# Shaping a nanobody against a bacterial acylphosphatase

Our target was a bacterial acylphosphatase, a small enzyme that hydrolyses acyl phosphates.

Here is its sequence: MERLAVRFTGLVQGVGFRMTAQAVAKDLRLTGWVRNEADGSVLMHVQGPPEVLARCLEQIPRKTFGRVDNAQSSPLPVERDETGFEIRH

The site brought together two stretches of the target. One supplied the loop residues Leu11, Gly14, Val15 and Gly16, followed by helical Met19 and Thr20. The other ran from helical Pro61, Arg62 and Lys63 into a loop of Thr64, Phe65, Gly66 and Arg67.

The binder was a nanobody of 116 residues, and it began like this: QVQLVESGGGLVRTGGSLRLSCAASGSGLRILGHKWYRQAPGLQREWIATIKLDGETYYASSVEGRFTGSRENEETVYLYLNNLEPEDTAVYYCEVFNSRSAQFYWGQGTQVTVSS

Folding the sequences together gives this model.
Amino acid sequence: MERLAVRFTGLVQGVGFRMTAQAVAKDLRLTGWVRNEADGSVLMHVQGPPEVLARCLEQIPRKTFGRVDNAQSSPLPVERDETGFEIRH
Amino acid sequence: QVQLVESGGGLVRTGGSLRLSCAASGSGLRILGHKWYRQAPGLQREWIATIKLDGETYYASSVEGRFTGSRENEETVYLYLNNLEPEDTAVYYCEVFNSRSAQFYWGQGTQVTVSS
Repeated sequence: MERLAVRFTGLVQGVGFRMTAQAVAKDLRLTGWVRNEADGSVLMHVQGPPEVLARCLEQIPRKTFGRVDNAQSSPLPVERDETGFEIRH
Repeated sequence: QVQLVESGGGLVRTGGSLRLSCAASGSGLRILGHKWYRQAPGLQREWIATIKLDGETYYASSVEGRFTGSRENEETVYLYLNNLEPEDTAVYYCEVFNSRSAQFYWGQGTQVTVSS
């Protein structure tokens, strides 16, 4: 069980990106959230088994209508008792 | 507003091929890409392909190597279905995002039936 903060840049706002990320995460039974940032990036916190997190990060760029130019990830402490995957505002 | 029409479905035998098309029309279009889904009886819709505006294509593992997408123009794409199996029987749907309206659009779907 690991947790990542992932910052996506590129054509990622105004293209349904957060809904795509939520759908991918839910299909993989991952928990966390995703939010648009004021600088035009999208920030995602996502938690689950490391191999499933890798699949999530592979699938999102493939399924988005937009374009991911960069996905920068960094580790976070695991959140106990987190359920679901939300779109935050 | 925006209309999406899928076509090209039909009945084929195992091993057969079909070409599906998806055409978007309407005023004020700015289509950022096309996605293909399918829905077999009693199952949830399954993503199967993304055809981006720049021509990059991505496929679900269940169809990779057998299905090929191509873009004719900003509004129209094709999905070539090769080496079809009975498990490919489904209604095939196209989805687009129109950036001008900030809305997703789906077509009515086109039925593909693969007989053994």

Numbering runs sequentially along each chain and follows no antibody scheme. Nothing here was measured at the bench: every structure and every outcome was computed.

Let's look at how the starting design sat. From CDR1, Leu32 touched the target's Val15, while Lys35 lay against the target's Phe65 and hydrogen-bonded to the backbone of its Lys63. Framework Trp47 rested on that same lysine. In CDR2, Thr50, Tyr58 and Tyr59 gathered around the target's Arg62, and Lys52 bonded to the target backbone at Pro61 and Gly66. From CDR3, Glu95, Phe97 and Phe104 all met the target's Phe65.

A script chose the swaps, always in the binder, and each round was built on and compared with the best design so far.

## Round 1: L53I, Y58E and F104S

We began with L53I and Y58E in CDR2 and F104S in CDR3, and predicted affinity rose. The binder's Leu53 had made no steady contact, but Ile53 nestled against the target's Leu11 and Phe65 and formed a backbone-to-backbone hydrogen bond with Phe65. Glu58 lay along the target's Arg62 as the tyrosine had, and its negative charge added a salt bridge. Ser104 gave up the phenylalanine's contacts with the target's Met19 and Phe65, only brushing the methionine.

Nearby, the binder's Lys35 gained a hydrogen bond to the target's Thr20, Lys52 settled on the target's Phe65, and Thr50 moved its bond from the target backbone at Arg62 to Lys63. The new nonpolar contacts and the charge pair were both plausible contributors, though we could not divide the credit. All three swaps were carried forward.

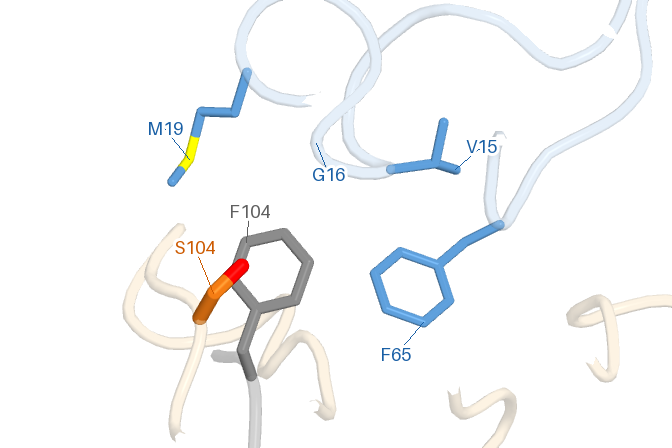
F104S near the target's Val15, Gly16, Met19 and Phe65, with the old side chain in gray, the new one in orange and target residues in blue. Each close-up shows one of several predicted models, with close polar atoms joined by dashes; the text counts only contacts that most of the models share.

## Round 2: K35I and F97H

K35I in CDR1 and F97H in CDR3 were together predicted to weaken binding greatly. The variant had no reliable placement on the target, so we could only consider what had been removed. The binder's Lys35 had bonded to the target's Thr20 and Lys63 backbone, which an isoleucine side chain cannot do. Its Phe97 had covered the target's Val15, Gly16 and Phe65, a nonpolar patch probably less suited to histidine. Either loss could have been responsible, and neither swap was kept.

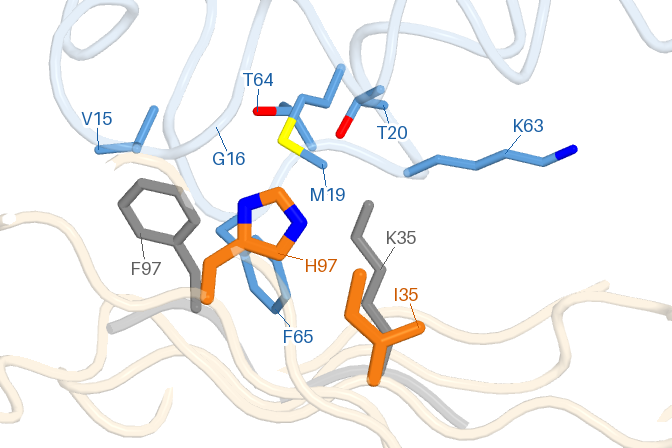
F97H and K35I laid onto the earlier design's pose, near the target's Val15, Thr20, Lys63 and Phe65.

## Round 3: T50I

With T50I alone, in CDR2, predicted affinity was lower. The binder's Thr50 had touched the target's Lys63 and bonded to its backbone, whereas Ile50 leaned on the target's Phe65. The neighbors shifted too: the binder's Trp47 lost the target's Arg62, and Lys52 lost both its contact with the target's Phe65 and its bond to Gly66. That suggested a tight spot, where extra bulk disturbed the surrounding fit. Threonine stayed.

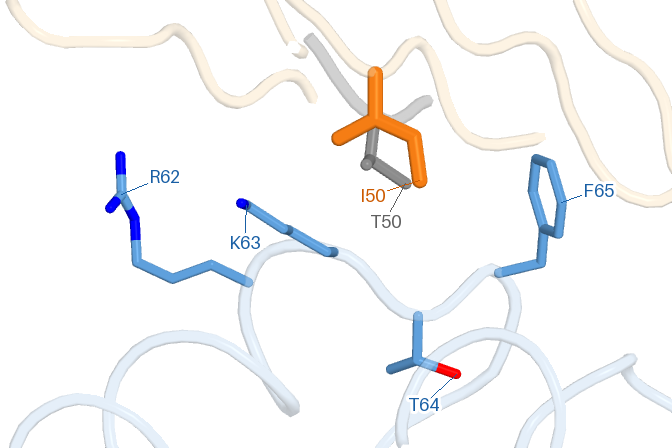
T50I beside the target's Arg62, Lys63, Thr64 and Phe65.

## Round 4: T50E and Y59R

Two CDR2 swaps, T50E and Y59R, sent predicted affinity sharply down. No dependable binding pose emerged. Glutamate put a longer, charged side chain where the binder's Thr50 had fitted against the target's Lys63. The binder's Tyr59 had bonded to the target's Arg62 through its backbone, which arginine could in principle also do, but the swap brought a positive charge near an already positive stretch. Crowding and repulsion were both possible explanations, and the pair was dropped.

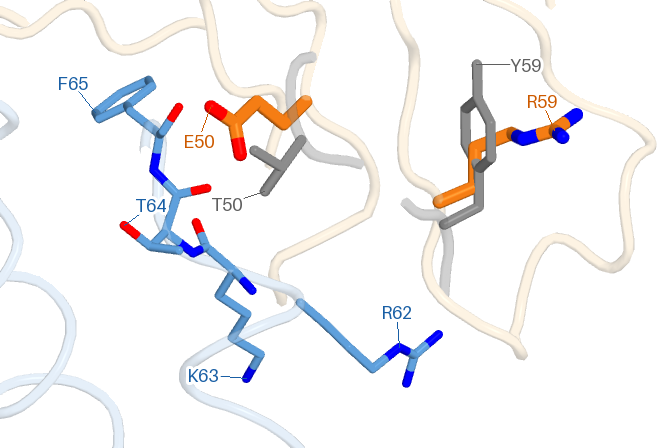
T50E and Y59R laid onto the earlier design's pose, with the target's Arg62, Lys63, Thr64 and Phe65.

## Round 5: E56R and F97L

E56R in CDR2 and F97L in CDR3 were predicted to strengthen binding. The binder's Glu56 had had no steady partner, and Arg56 merely grazed the target's Arg67. Leu97 kept the phenylalanine's contacts with the target's Val15 and Phe65 while letting go of Gly16. So a smaller hydrophobic side chain could still cover this patch, but the contacts did not explain the gain or show which swap supplied it. Both entered the best design so far.

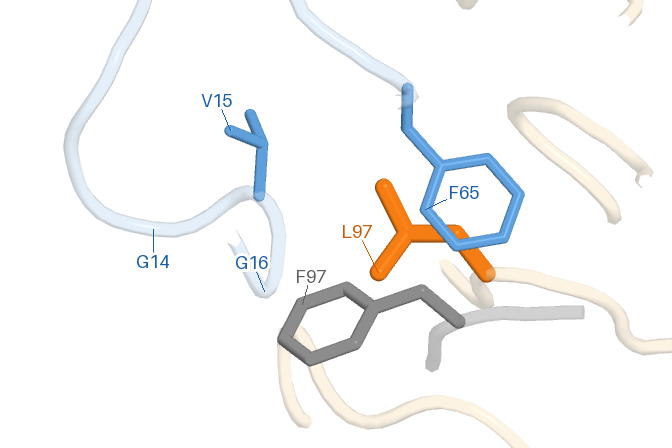
F97L facing the target's Gly14, Val15, Gly16 and Phe65.

## Round 6: N98V

Predicted affinity was higher with N98V, in CDR3. Neither asparagine nor valine made steady contact with the target. The visible change came further along the binder's loop, where Ser104 now rested on the target's Phe65. Valine's branched side chain favors an extended backbone, so it may have helped by shaping CDR3, although that was only an inference. The swap was retained.

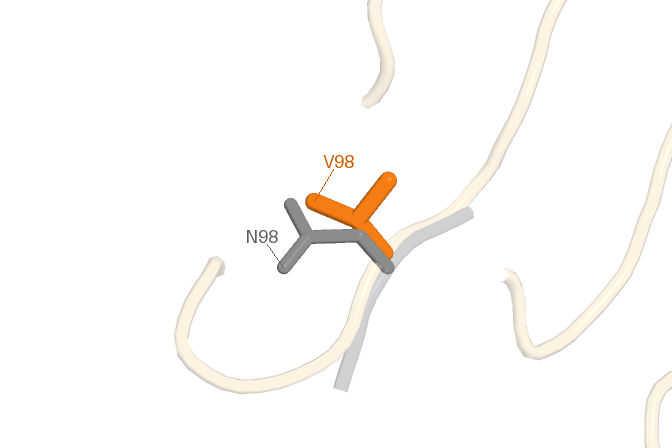
N98V, with no target residue close enough to be drawn.

## Round 7: T50S, I53V and L97D

The combination of T50S and I53V in CDR2 with L97D in CDR3 was predicted to be very harmful. The complex could not be modelled with confidence. Serine trimmed a methyl group from the binder residue touching the target's Lys63, and valine shortened the one reaching the target's Leu11 and Phe65. Aspartate put a charge where the binder's Leu97 had met the target's Val15 and Phe65. Burying that charge seemed the likeliest problem, but it was not tested alone. All three were discarded.

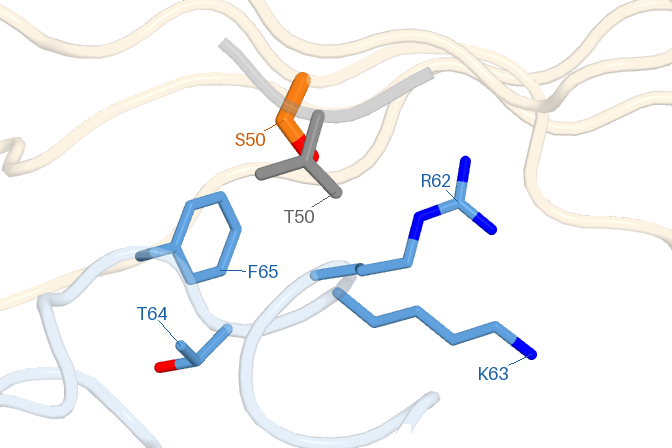
T50S laid onto the earlier design's pose, next to the target's Arg62, Lys63, Thr64 and Phe65.

## Round 8: D54I and L97R

When D54I in CDR2 was paired with L97R in CDR3, predicted affinity fell steeply. The binder's position on the target became uncertain. Its Asp54 had only skimmed the target's Arg67, though isoleucine removed any attraction between their charges. Arginine at binder position 97 offered a long, charged side chain to the target's nonpolar Val15 and Phe65. This fitted the idea that the patch disfavored either charge, with the second swap as a caveat. We kept neither.

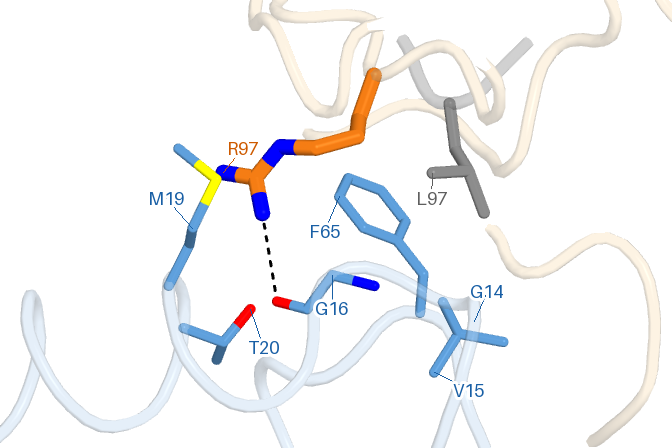
L97R near the target's Gly14, Val15, Gly16, Met19, Thr20 and Phe65.

## Round 9: I53T, R56H and A102L

I53T and R56H in CDR2, along with A102L in CDR3, were expected to hurt a great deal. The binder's Thr53 preserved the backbone pairing and contact with the target's Phe65, and even added a hydrogen bond to that residue's backbone, but it lost the target's Leu11. His56 gave up the faint contact with the target's Arg67. Leu102 brushed the target's Arg18 and Met19, where alanine had brushed Gly16 and Met19.

Notice that an extra hydrogen bond did not rescue the variant. Losing nonpolar contact with the target's Leu11 may have mattered, though the other swaps could have contributed. The best design so far stood.

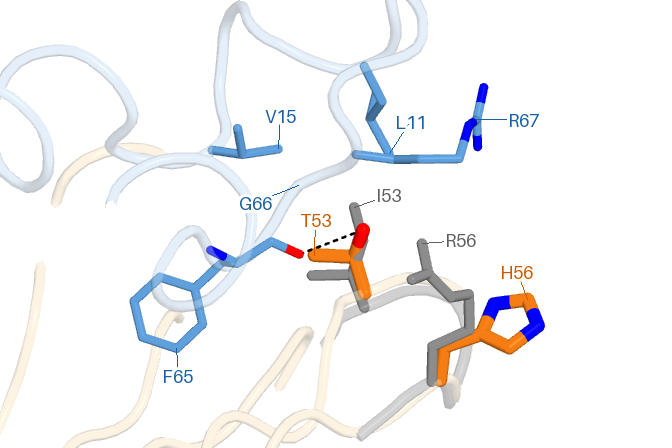
I53T and R56H with the target's Leu11, Val15, Phe65, Gly66 and Arg67.

## Round 10: I53F

On its own, I53F in CDR2 was predicted to weaken binding severely. The binder's Phe53 still reached the target's Leu11 and kept the backbone bond to the target's Phe65, but it no longer nestled against that residue. The binder's Ser104 lost the same phenylalanine. Being hydrophobic was apparently not enough: the broad ring probably could not fit against both target residues as isoleucine had. Isoleucine remained.

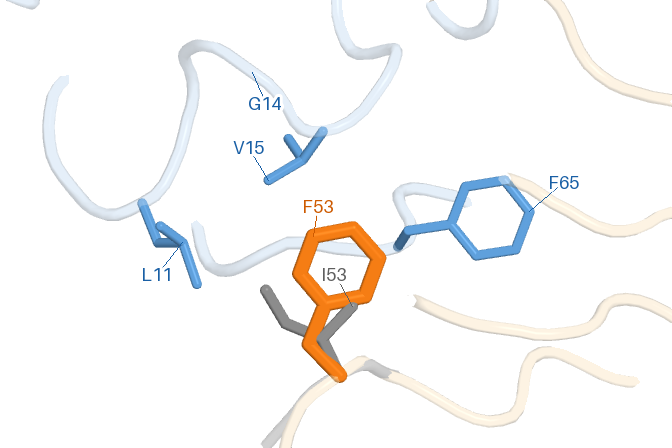
I53F alongside the target's Leu11, Gly14, Val15 and Phe65.

## Round 11: K35Y, I51V and L97Y

Predicted affinity was far lower with K35Y in CDR1, I51V in CDR2 and L97Y in CDR3. No trustworthy arrangement of the two proteins was found. The binder lost the lysine that had bonded to the target's Thr20 and Lys63, and gained two large rings with polar tips where it had met the target's Phe65. Its Ile51 had hardly touched that phenylalanine, making the valine a less obvious suspect. Crowding or lost hydrogen bonds could have accounted for the result, and nothing was carried forward.

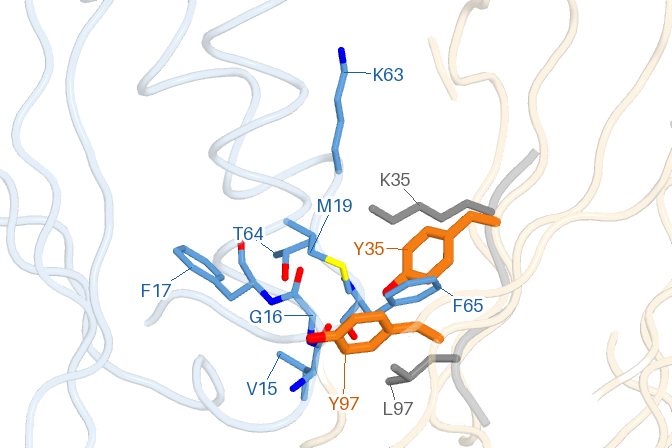
K35Y and L97Y laid onto the earlier design's pose, near the target's Val15, Met19, Lys63 and Phe65.

## Round 12: S104P

S104P, in CDR3, was predicted to be harmless, leaving things about level. The binder's Ser104 had touched the target's Phe65, and proline touched both that residue and the target's Met19. The added contact brought no clear benefit, which suggested some latitude among small side chains here. Serine stayed in place.

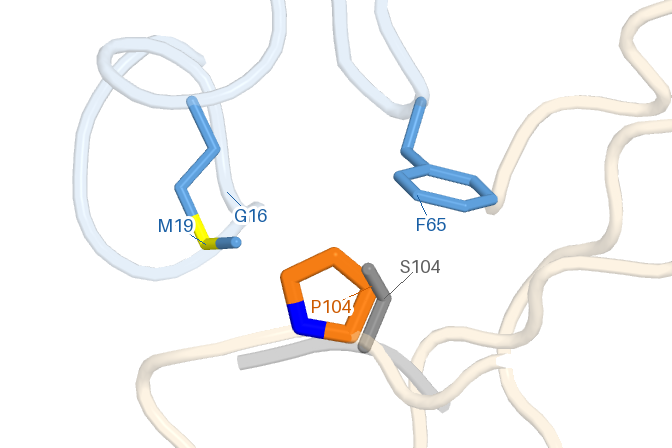
S104P near the target's Gly16, Met19 and Phe65.

## Round 13: I53Q

Predicted affinity fell with I53Q, in CDR2. The binder's Gln53 held on to the backbone bond with the target's Phe65, but lost isoleucine's close contact with the target's Leu11 and Phe65. That bond had also survived threonine and phenylalanine, so the advantage of isoleucine seemed to lie in the fit of its nonpolar side chain. Glutamine was set aside.

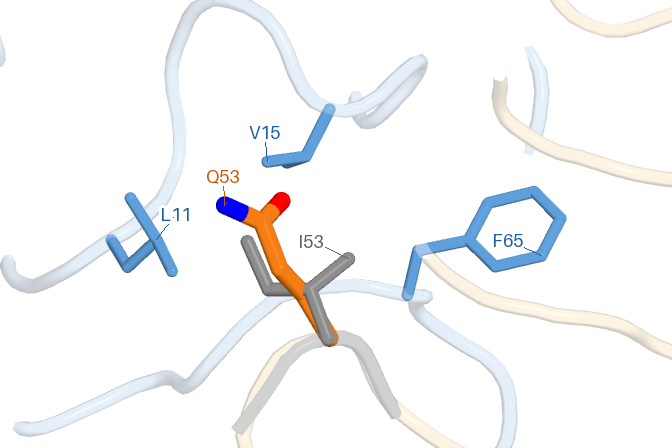
I53Q facing the target's Leu11, Val15 and Phe65.

## Round 14: L97V

The CDR3 swap L97V was predicted to be strongly harmful. The binder's Leu97 had spanned the target's Val15 and Phe65, while valine reached only Phe65. Elsewhere, the binder's Trp47 lost the target's Arg62, and Ser104 lost the target's Phe65. Leucine and phenylalanine had both bridged this patch, so valine was probably too short, letting the wider interface slip. Leucine was kept.

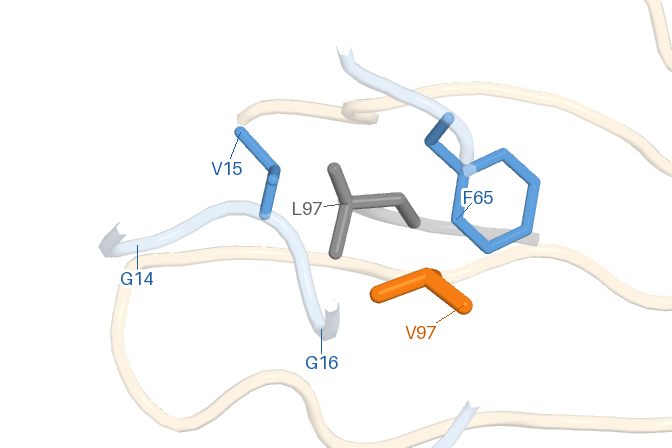
L97V with the target's Gly14, Val15, Gly16 and Phe65.

## Round 15: E95R and S104K

E95R and S104K, both in CDR3, produced a large drop in predicted affinity. The variant settled into no convincing pose. The binder's Glu95 and Ser104 had both rested on the target's Phe65, and their replacements were long and positively charged. These may have crowded the ring, or repelled each other and the binder's Lys35, which shared it. The two effects could not be separated, and both swaps were rejected.

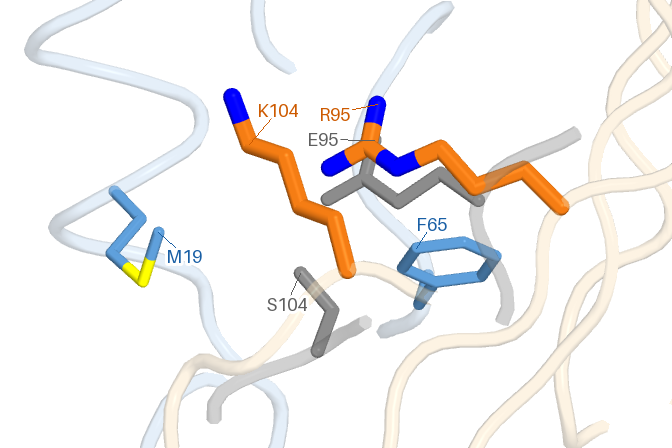
S104K and E95R near the target's Met19 and Phe65.

## Round 16: T50V

With T50V in CDR2, predicted affinity was essentially unchanged. Valine could not make threonine's hydrogen bond to the target's Lys63 backbone, and it only lightly touched the target from Arg62 to Phe65. The binder's Lys52 traded its bond to the target backbone at Gly66 for one at Arg62. Its Ile53 gained the target's Val15, while Ser104 lost the target's Phe65.

Now compare round 3. Valine is about the size of threonine and was tolerated, while the larger isoleucine was not. Size therefore seemed to matter more here than the hydrogen bond. With no clear gain, threonine stayed.

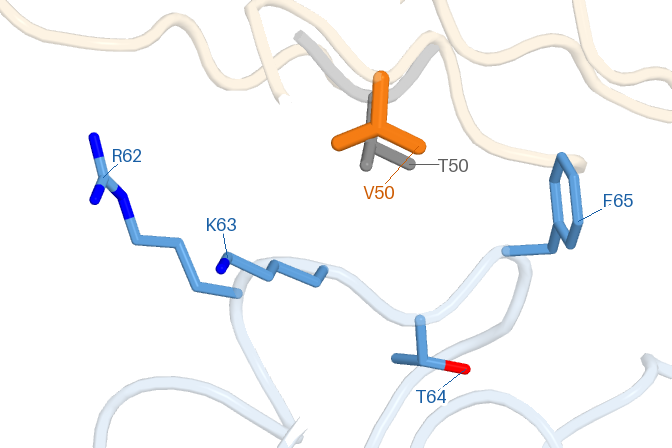
T50V beside the target's Arg62, Lys63, Thr64 and Phe65.

## What this target wants from a binder

The best design overall came from round 6 and carried L53I, E56R, Y58E, F97L, N98V and F104S. Its interface was modelled with confidence, and its predicted affinity was far higher than at the start.

Here is that design: QVQLVESGGGLVRTGGSLRLSCAASGSGLRILGHKWYRQAPGLQREWIATIKIDGRTEYASSVEGRFTGSRENEETVYLYLNNLEPEDTAVYYCEVLVSRSAQSYWGQGTQVTVSS

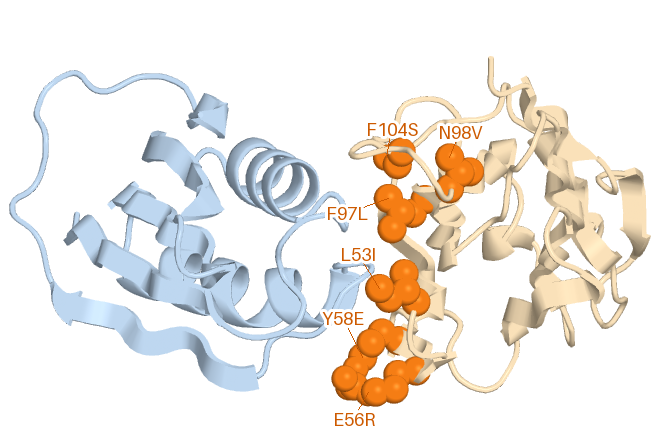
The whole final complex, with the target in pale blue, the binder in pale orange and the side chains that differ from the start as orange spheres.

The predictions favored a binder that surrounded the target's Phe65, using Lys35, Lys52, Ile53, Glu95, Leu97 and Ser104. The clearest preferences were for well-fitted aliphatic side chains: isoleucine at binder position 53, bridging to the target's Leu11, and leucine at 97, long enough to reach the target's Val15.

Around that center, the favored design offered polar partners. Its Lys35 bonded to the target's Thr20 and Lys63, and its Lys52 to the target backbone at Pro61, Thr64 and Gly66. Its Glu58 paired with the target's Arg62, supported by Trp47 and the backbone of Tyr59. None of these was tested alone. Binder position 50 suited a side chain of threonine's size, 104 accepted serine or proline, and valine at 98 was predicted to help without steady contact.

What the predictions argued against was extra bulk at binder position 50, an aromatic or polar side chain at 53, and a shortened one at 97. More tentatively, since these changes came only in combinations, they also disfavored charge at 97, replacing Lys35, and long positive side chains at 95 and 104.